# Editing an antibody Fv against YcfA

The target is the putative RNA binding protein YcfA (HicA-like mRNA interferase family) from Alphaproteobacteria: MRIYLHPILALAQRRAYLYAHNHTGAPRVETNSRKIIKRLEQDGFVLVKVTGSHHKFRKGDRTVTIPHPKKDLPLGTVRNIHKQAGWL

The starting Fv, numbered sequentially along its heavy (H:) and light (L:) chains, with target residues left unprefixed: VH: EVQLVESGGGLVQPGGSLRLSCAASGYDFNLGYMHWVRQAPGKGLEWVGMISIKFGSTRFNPNFKDRFTISADTSKNTAYLQMNSLRAEDTAVYYCATRSRGEPGLAYWGQGTLVTVSS VL: DIQMTQSPSSLSASVGDRVTITCKSSQSLTSSSDGKNGLAWYQQKPGKAPKLLIYWASSLQSGVPSRFSGSGSGTDFTLTISSLQPEDFATYYCQQFWGAPWTFGQGTKVEIK

A model of the two together, with the target as the first chain:
């Protein structure tokens, strides 16, 4: 029986997930929406639209949508935000 | 009516410091971005930096990062540009500017305040 | 940094003339996701703050006369004044908002004959 690694997990994305749950001193992925937005803005993203809780940010070719305020975003949502922002 | 009013410009010696203020009214200051843009006499426009009022983050033109800081006081609807270690080439009219809600481009500008750095 | 280069540096024209100012960026300002261009145009009269004319390269700011228009994509952009008026004596700047630091062109001075 052959065991396959999940093909959609890029090495960088897998590292982001592992770091978010690592209890042994590896960097944690930030899950707080306010702190993620601060990082987006430091990276040059600018808020362009708010629809309900959804905040849309734009930098060049990239758009990122993030729910706010959220104390702890689901890790799947955070991974998608990192992908949209080009942070992989 | 959106209004931006700069103040705090004046004559300062090289190596000195100056804090400029930008008082804002007529829009929700807490949801906006505030930019500082300067113009040396007879020269073009140069972006200095910006602050996200809601989230507190700042971005700077690298030419000013170590000498200038941008802050805001939401209770006063006022943004600040702190300028340190001033040089003759910092002589300029300093503008604060902001965009319309949800649209890019700096739609609203103050009248500007003149900073002269001279001994 | 994204460099913005305007042409010409200055021009003289008569009332009623069609005036064209160009702006070139050192990299594309066009988003592949929505086709929007991260470019704005400003007018500045002596002793006054700049006034926004055009954003997204072609969207006319509220209150700006319809004789002003913007066009272009990629690295090449144009501001057009279809029929120059006496109050259009000013310096015009393009500005990219693709990425920080936001940068301006060097300006184009328009003089009325």
């Amino acid at each position: 029986m052959r065991i396959y690694l999940h093909p959609i997990l890029a090495l960088a994305q897998r590292r982001a997930y592992l770091y978010a749950h690592n209890h042994t001193g590896a960097p944690r992925v930030e899950t707080n929406s306010r702190k993620i937005i601060k990082r987006l803005e430091q990276d040059g993203f600018v808020l362009v639209k708010v629809t309900g809780s959804h905040h849309k940010f734009r930098k060049g070719d990239r758009t990122v949508t993030i729910p706010h305020p959220k104390k702890d975003l689901p890790l799947g949502t955070v991974r998608n935000i990192h992908k949209q922002a080009g942070w992989l | 009516e959106v209004q931006l009013v700069e103040s705090g410009g004046g004559l300062v010696q090289p190596g000195g410091s100056l804090r400029l203020s930008c008082a804002a009214s007529g829009y929700d200051f807490n949801l906006g971005y505030m930019h500082w843009v300067r113009q040396a006499p007879g020269k073009g426009l140069e972006w200095v930096g910006m602050i996200s009022i809601k989230f507190g983050s700042t971005r700077f033109n690298p030419n000013f990062k170590d000498r200038f800081t941008i802050s805001a006081d939401t209770s006063k609807n006022t943004a600040y540009l702190q300028m340190n270690s001033l040089r003759a080439e910092d002589t300029a009219v300093y503008y604060c500017a902001t965009r319309s809600r949800g649209e890019p481009g700096l739609a609203y500008w103050g009248q500007g305040t003149l900073v002269t750095v001279s001994s | 940094d994204i460099q913005m280069t305007q042409s010409p540096s200055s021009l003289s024209a008569s009332v009623g003339d069609r005036v064209t100012i160009t702006c070139k960026s050192s990299q594309s300002l066009t988003s592949s996701s929505d086709g929007k261009n991260g470019l704005a145009w400003y007018q500045q009269k002596p002793g006054k703050a700049p006034k926004l004319l055009i954003y997204w390269a072609s969207s006319l700011q509220s209150g700006v006369p319809s004789r002003f228009s913007g066009s272009g994509s990629g690295t090449d952009f144009t501001l057009t004044i279809s029929s120059l008026q006496p109050e259009d004596f000013a310096t015009y700047y393009c500005q990219q908002f693709w990425g920080a630091p936001w940068t301006f062109g060097q300006g184009t001075k328009v003089e009325i004959k």

All structures and binding outcomes here come from computation, and none has been measured.

## Trial 1

What happens with Y to T at position H:33, R to T at H:59, S to D at L:32 and S to N at L:33?

The modelled interface deteriorates sharply, and the starting design remains the baseline. There, H:Y33 hydrogen-bonds to the target's E41 and L47 backbone while resting against V46. H:R59 bonds to the Q42 backbone, L:S32 bonds to D61, and L:S33 grazes D61. The variant cannot be placed reliably, so its contacts are unknown. Threonine may be too short, and aspartate may repel D61, but no single edit can be blamed.

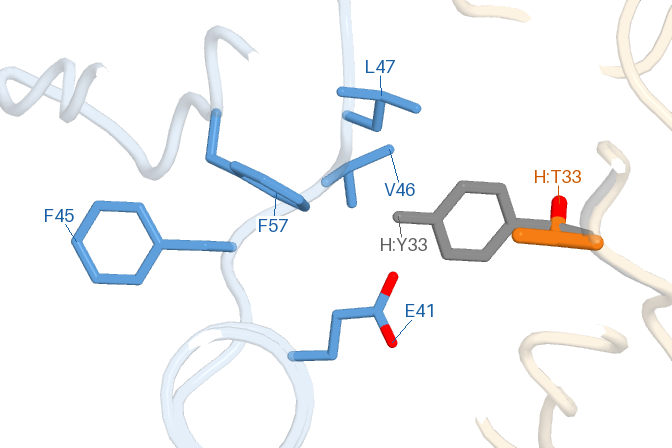
Y to T at H:33, overlaid on the earlier pose, with the old side chain gray, the new one orange and target residues including E41, V46 and L47 blue. These views use one predicted model apiece and draw its polar contacts as dashes; the text goes by what most predictions agree on, which may be fewer bonds.

## Trial 2

How does the design fare with F to L at position H:55 and W to Y at L:98?

It scores far below the baseline. H:F55 normally lies against the target's R34, I37, E41 and H68, while L:W98 covers G60 and D61 and bonds to G60 backbone to backbone. Both replacements are smaller and may cover these surfaces poorly, although the variant yields no dependable pose in which to check.

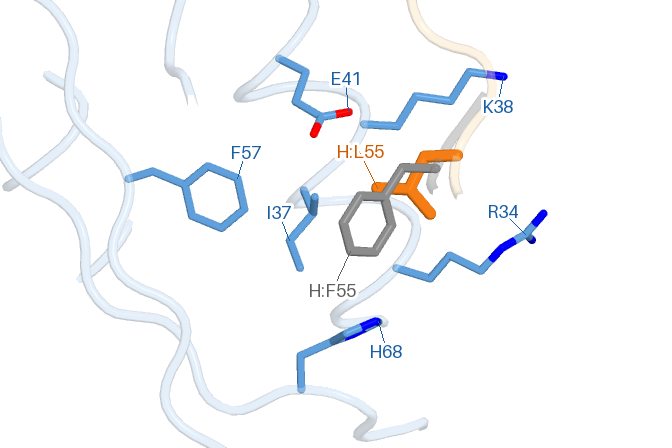
F to L at H:55, near the target's R34, I37, E41 and H68.

## Trial 3

What does A to L at position L:100 do on its own?

The modelled interface improves, and this variant becomes the baseline. Alanine at this CDR-L3 position has no lasting contact with the target, whereas leucine reaches G44 and V46. The longer nonpolar side chain probably helps by shielding a hydrophobic patch from water.

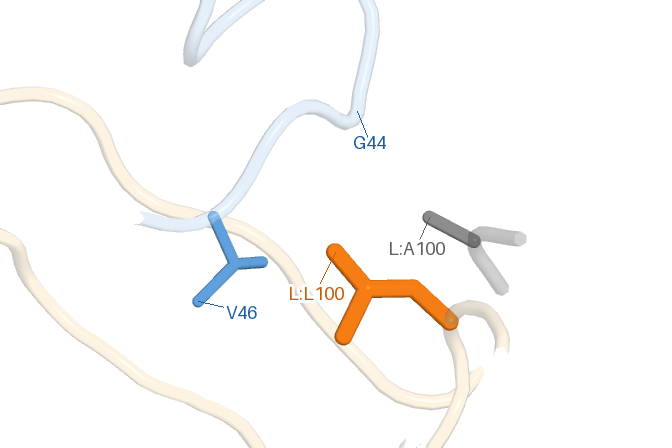
A to L at L:100, with the target's G44 and V46.

## Trial 4

What follows from S to R at position H:57 together with S to N at L:31?

The pair is disfavored by the calculation and is dropped. H:R57 lies along K38, E41 and Q42 and bonds to Q42, but gives up serine's hydrogen bond to E41. L:N31 keeps the bond to the G60 backbone, adds bonds to the D61 backbone and T63, and touches R58. Elsewhere, H:F55 gains K38, while L:S33 loses a bond to D61 and L:W56 leaves R58. The new contacts apparently do not repay those displaced.

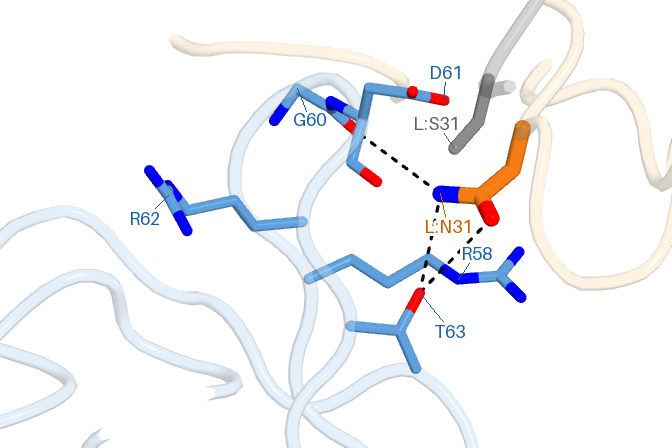
S to N at L:31, among the target's R58, G60, D61 and T63.

## Trial 5

Where do T to E at position H:58 and S to T at L:32 leave the design?

It comes out about level in the prediction, so the baseline stands. Neither residue at H:58 engages the target steadily. Threonine at L:32 retains a hydroxyl and reproduces serine's hydrogen bonds to D61, and its extra packing there brings no evident benefit.

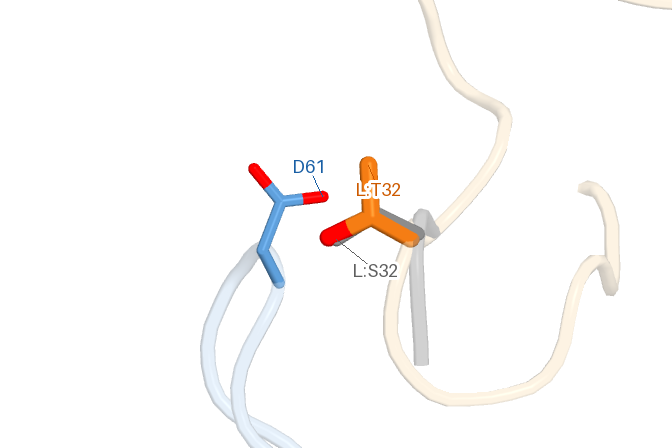
S to T at L:32, beside the target's D61.

## Trial 6

What is the effect of E to D at position H:103 with S to G at L:32?

The variant scores about the same as the baseline and is not kept. H:E103 only brushes V48, and the shorter aspartate has no stable contact. Glycine at L:32 loses the side-chain hydrogen bond to D61 but preserves the backbone one, which suggests that the hydroxyl is dispensable.

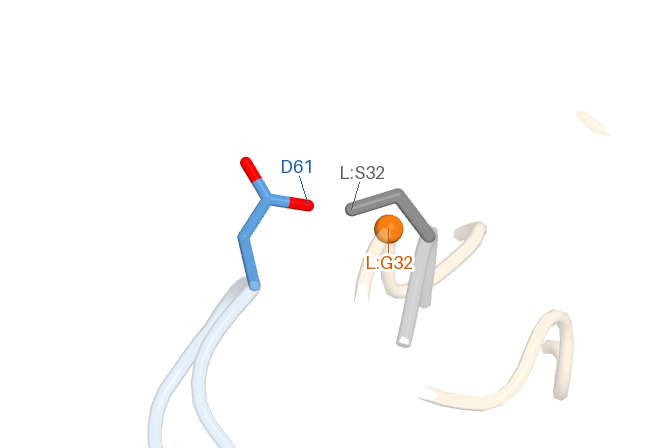
S to G at L:32, beside the target's D61.

## Trial 7

How do S to T at position H:57 and E to S at H:103 compare with the baseline?

They come out ahead in the prediction, and both are carried forward. H:T57 keeps the hydrogen bond and packing at E41 and now also rests against Q42. H:S103 gives up glutamate's faint contact with V48. Adding a methyl group against the target's helix while keeping the hydroxyl is a plausible explanation, but the edits are not tested separately.

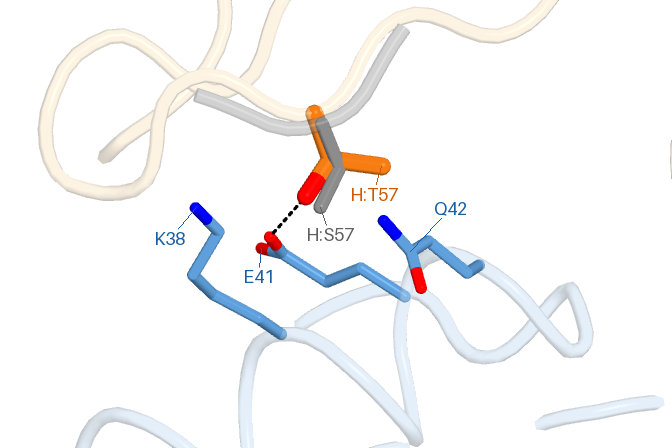
S to T at H:57, near the target's K38, E41 and Q42.

## Trial 8

What comes of F to Y at position H:55 combined with T to S at H:57?

The calculation strongly disfavors the combination, and the baseline holds. H:Y55 still meets R34 and I37 and hydrogen-bonds to H68, but lacks phenylalanine's packing against K38, E41 and H68. H:S57 only skims the helix, without threonine's bond to E41. The bonds from H:K54 to R34 and from H:R59 to the E41 backbone also disappear. Since serine at H:57 bonds to E41 in earlier designs, the tyrosine hydroxyl may be displacing the loop, though this trial does not isolate it.

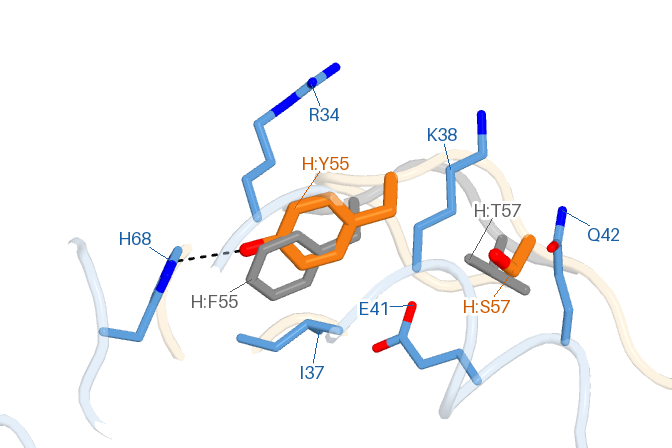
F to Y at H:55 and T to S at H:57, with the target's R34, I37, K38, E41, Q42 and H68.

## Trial 9

What happens with only S to Y at position L:31?

The design falls behind in the prediction, and the edit is set aside. Serine bonds to the backbone of G60 and D61, whereas tyrosine leans on R58. Nearby, L:S33 trades bonds to D61 and T63 for one to R58, and L:D34 loses its salt bridge with K56. In this setting, the ring seems not to make up for the polar network it disturbs.

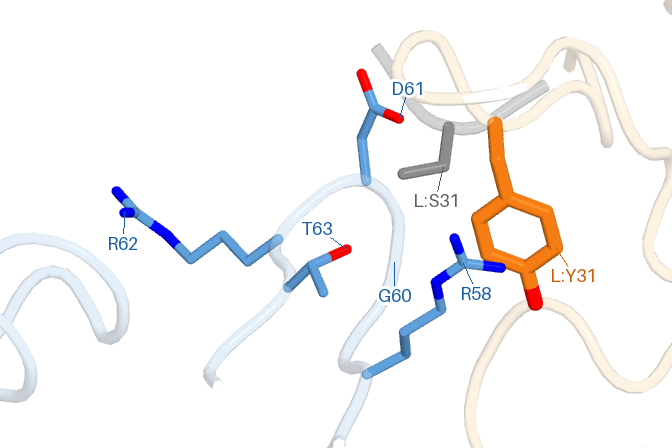
S to Y at L:31, near the target's R58, G60, D61 and T63.

## Trial 10

How does the design respond to Y to V at position H:33?

It scores far below the baseline, which is retained. Valine makes no persistent contact, so tyrosine's hydrogen bonds to E41 and the L47 backbone vanish along with its packing against E41, V46 and L47. Bonds from H:R99 to V48, L:S32 to D61 and L:D34 to K56 are lost too. This position probably needs both reach and a hydrogen-bonding tip, and valine has neither.

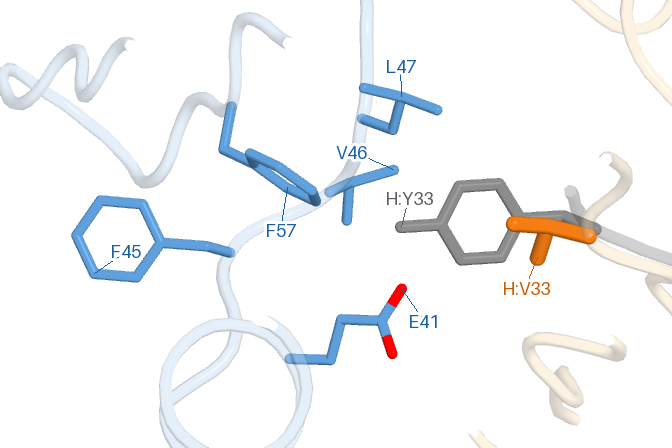
Y to V at H:33, with the target's E41, V46 and L47.

## Trial 11

What does R to N at position H:101 do?

The modelled interface is essentially as good as before, and the baseline stays. Neither side chain holds a contact with the target, which fits a tolerant position. H:R99 loses its bond to the L47 backbone at no apparent cost.

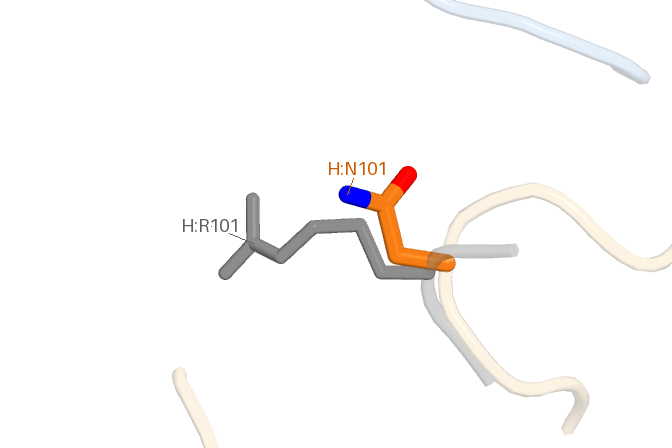
R to N at H:101, with no target residue close enough to draw.

## Trial 12

What results from Y to R at position H:33 plus K to A at L:36?

The variant roughly ties with the baseline in the prediction and is not adopted. H:R33 loses tyrosine's contact with V46 and its bond to the L47 backbone, but still lies against L47 and forms a salt bridge with E41. A long, positively charged donor can plausibly do much of tyrosine's job.

L:A36 only grazes R58, to which the lysine's backbone bonds. Elsewhere, H:K54 gains contacts with R34 and H68 and L:W102 with V46, while H:F55 leaves E41 and L:S31 loses its bonds to G60 and D61. These shifts may offset one another.

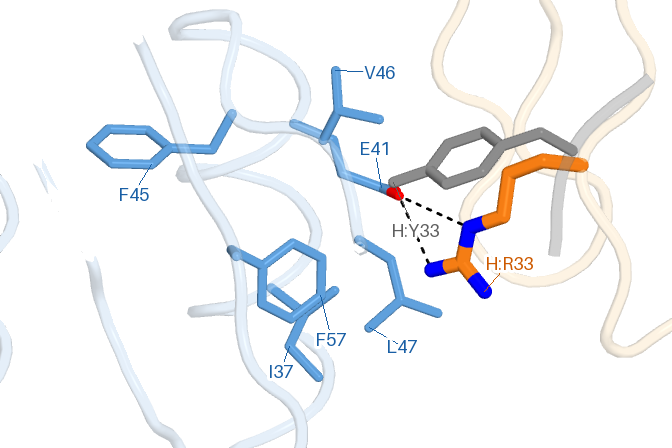
Y to R at H:33, near the target's I37, E41, V46 and L47.

## Trial 13

How does S to H at position H:52 turn out?

The modelled interface deteriorates severely, so serine stays. Histidine presses against E41 without making serine's hydrogen bond. H:F55 also loses touch with E41, and H:R99 loses its bond to the L47 backbone. The likely cause is crowding, with a ring forced into a space suited to a small hydroxyl side chain.

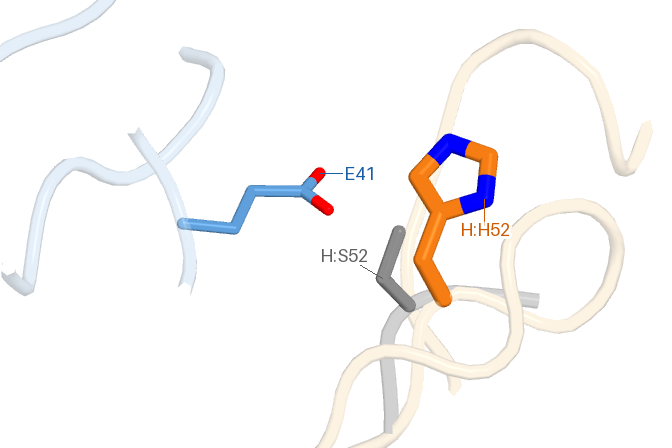
S to H at H:52, beside the target's E41.

## Trial 14

What is the joint effect of Y to H at position H:33, S to G at H:52, S to Y at L:31 and S to F at L:33?

The variant comes out far behind in the prediction and is discarded. It has no trustworthy pose, so only the old contacts can be read. The heavy-chain edits remove hydroxyls that bond to E41, while the light-chain edits put bulky rings where serines bond to G60, D61 and T63. Both regions may suffer, but their shares cannot be separated.

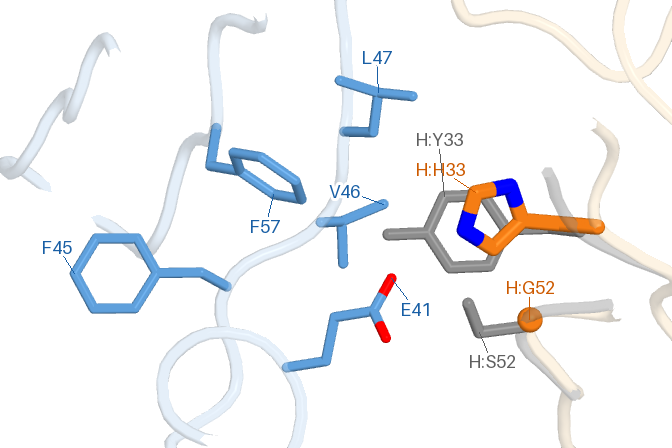
Y to H at H:33 and S to G at H:52, overlaid on the earlier pose near the target's E41, V46 and L47.

## Trial 15

Where does the design land with S to T at position L:32 and L to S at L:100?

It scores below the baseline, and neither edit is kept. L:T32 again preserves the bonds to D61 and adds packing, but L:S100 gives up leucine's contact with G44 and V46. H:R59 shifts from E41 toward Q42 and G44, and H:R99 releases V48. Given trials 3 and 5, losing the leucine is the likelier cause.

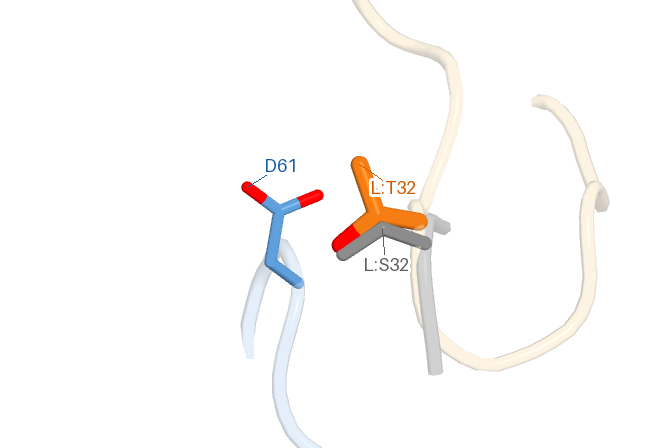
S to T at L:32, next to the target's D61.

## Trial 16

What happens with R to N at position H:101, G to D at H:102, S to Y at L:31 and G to I at L:99?

The set is favored by the calculation, and all four edits enter the baseline. Neither heavy-chain position engages the target steadily, before or after. L:Y31 swaps serine's bonds to G60 and D61 for contact with R58, with the same changes at L:S33 and L:D34 as in trial 9. L:I99 settles against K59 and G60, where glycine has no lasting contact.

Alone, the H:101 edit is neutral and the L:31 edit unfavorable, so isoleucine's added packing is the most plausible source of the gain. A contribution from H:D102, or from the combination, remains possible.

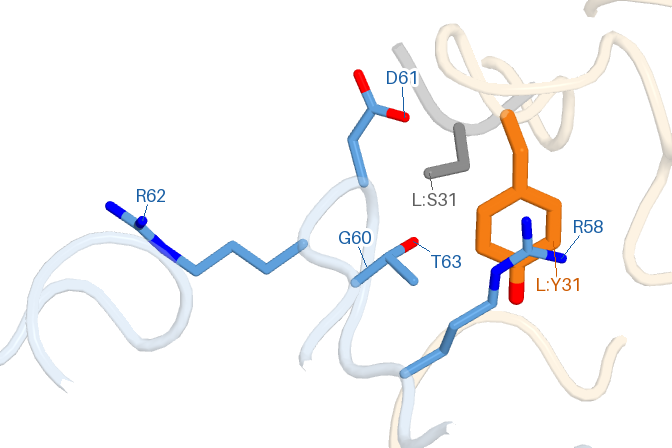
S to Y at L:31, among the target's R58, G60, D61 and T63.

## Trial 17

What does the reverse edit, Y to S at position L:31, do now?

The calculation shows no clear preference, and the baseline keeps tyrosine. Serine only brushes R58 and D61, without regaining its earlier bonds to the target's backbone, and L:S33 loses its bond to R58. Tyrosine's packing against R58 therefore seems unnecessary for the gain in trial 16, and the value of serine here appears to depend on its surroundings.

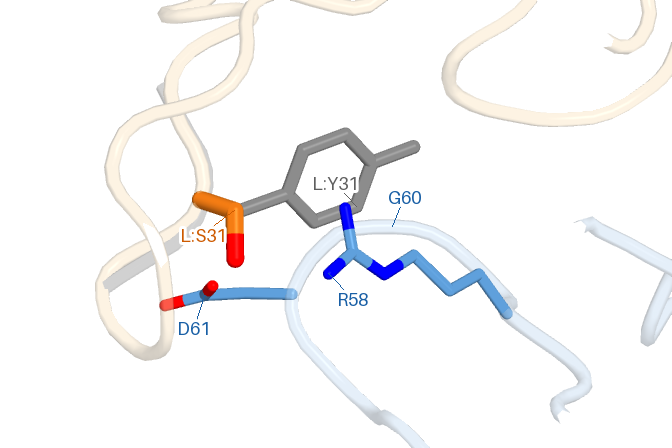
Y to S at L:31, near the target's R58, G60 and D61.

## The final design and what the target wants

The best design is the one from trial 16, which scores far above the start and has a confidently predicted interface. It carries H:T57, H:N101, H:D102, H:S103, L:Y31, L:I99 and L:L100.

Its sequence is: VH: EVQLVESGGGLVQPGGSLRLSCAASGYDFNLGYMHWVRQAPGKGLEWVGMISIKFGTTRFNPNFKDRFTISADTSKNTAYLQMNSLRAEDTAVYYCATRSNDSPGLAYWGQGTLVTVSS VL: DIQMTQSPSSLSASVGDRVTITCKSSQSLTYSSDGKNGLAWYQQKPGKAPKLLIYWASSLQSGVPSRFSGSGSGTDFTLTISSLQPEDFATYYCQQFWILPWTFGQGTKVEIK

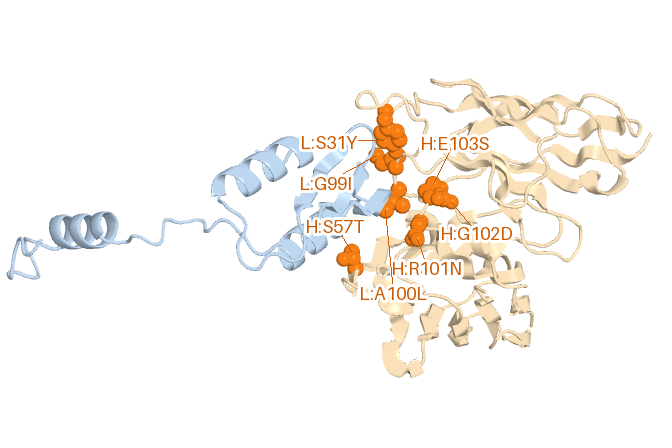
The final complex, with the target pale blue, the binder pale orange and side chains that differ from the start as orange spheres.

The predictions favor a binder that surrounds the target's E41 with well-fitted hydrogen-bond donors. H:33 needs a long side chain that reaches both E41 and L47: tyrosine serves, and arginine is tolerated in the one combination tried. H:52 suits a small serine, and H:57 a small hydroxyl side chain, with threonine in the best design. Beside them, phenylalanine at H:55 covers the helix around R34 and I37.

In CDR-L3, the predictions favor nonpolar bulk, most clearly leucine at L:100 against G44 and V46, and probably isoleucine at L:99 against K59 and G60, next to the retained L:W98. CDR-L1 supplies mostly polar contacts to R58 and D61, with L:32 accepting serine, threonine or glycine. H:58 and H:101, which lack steady target contacts, tolerate the edits tried.

The clearest things to avoid, by these calculations, are a short nonpolar residue at H:33 and a bulky ring at H:52. Replacing H:F55 or L:W98, putting arginine at H:57 and putting serine at L:100 also appear in disfavored designs, though always alongside other edits.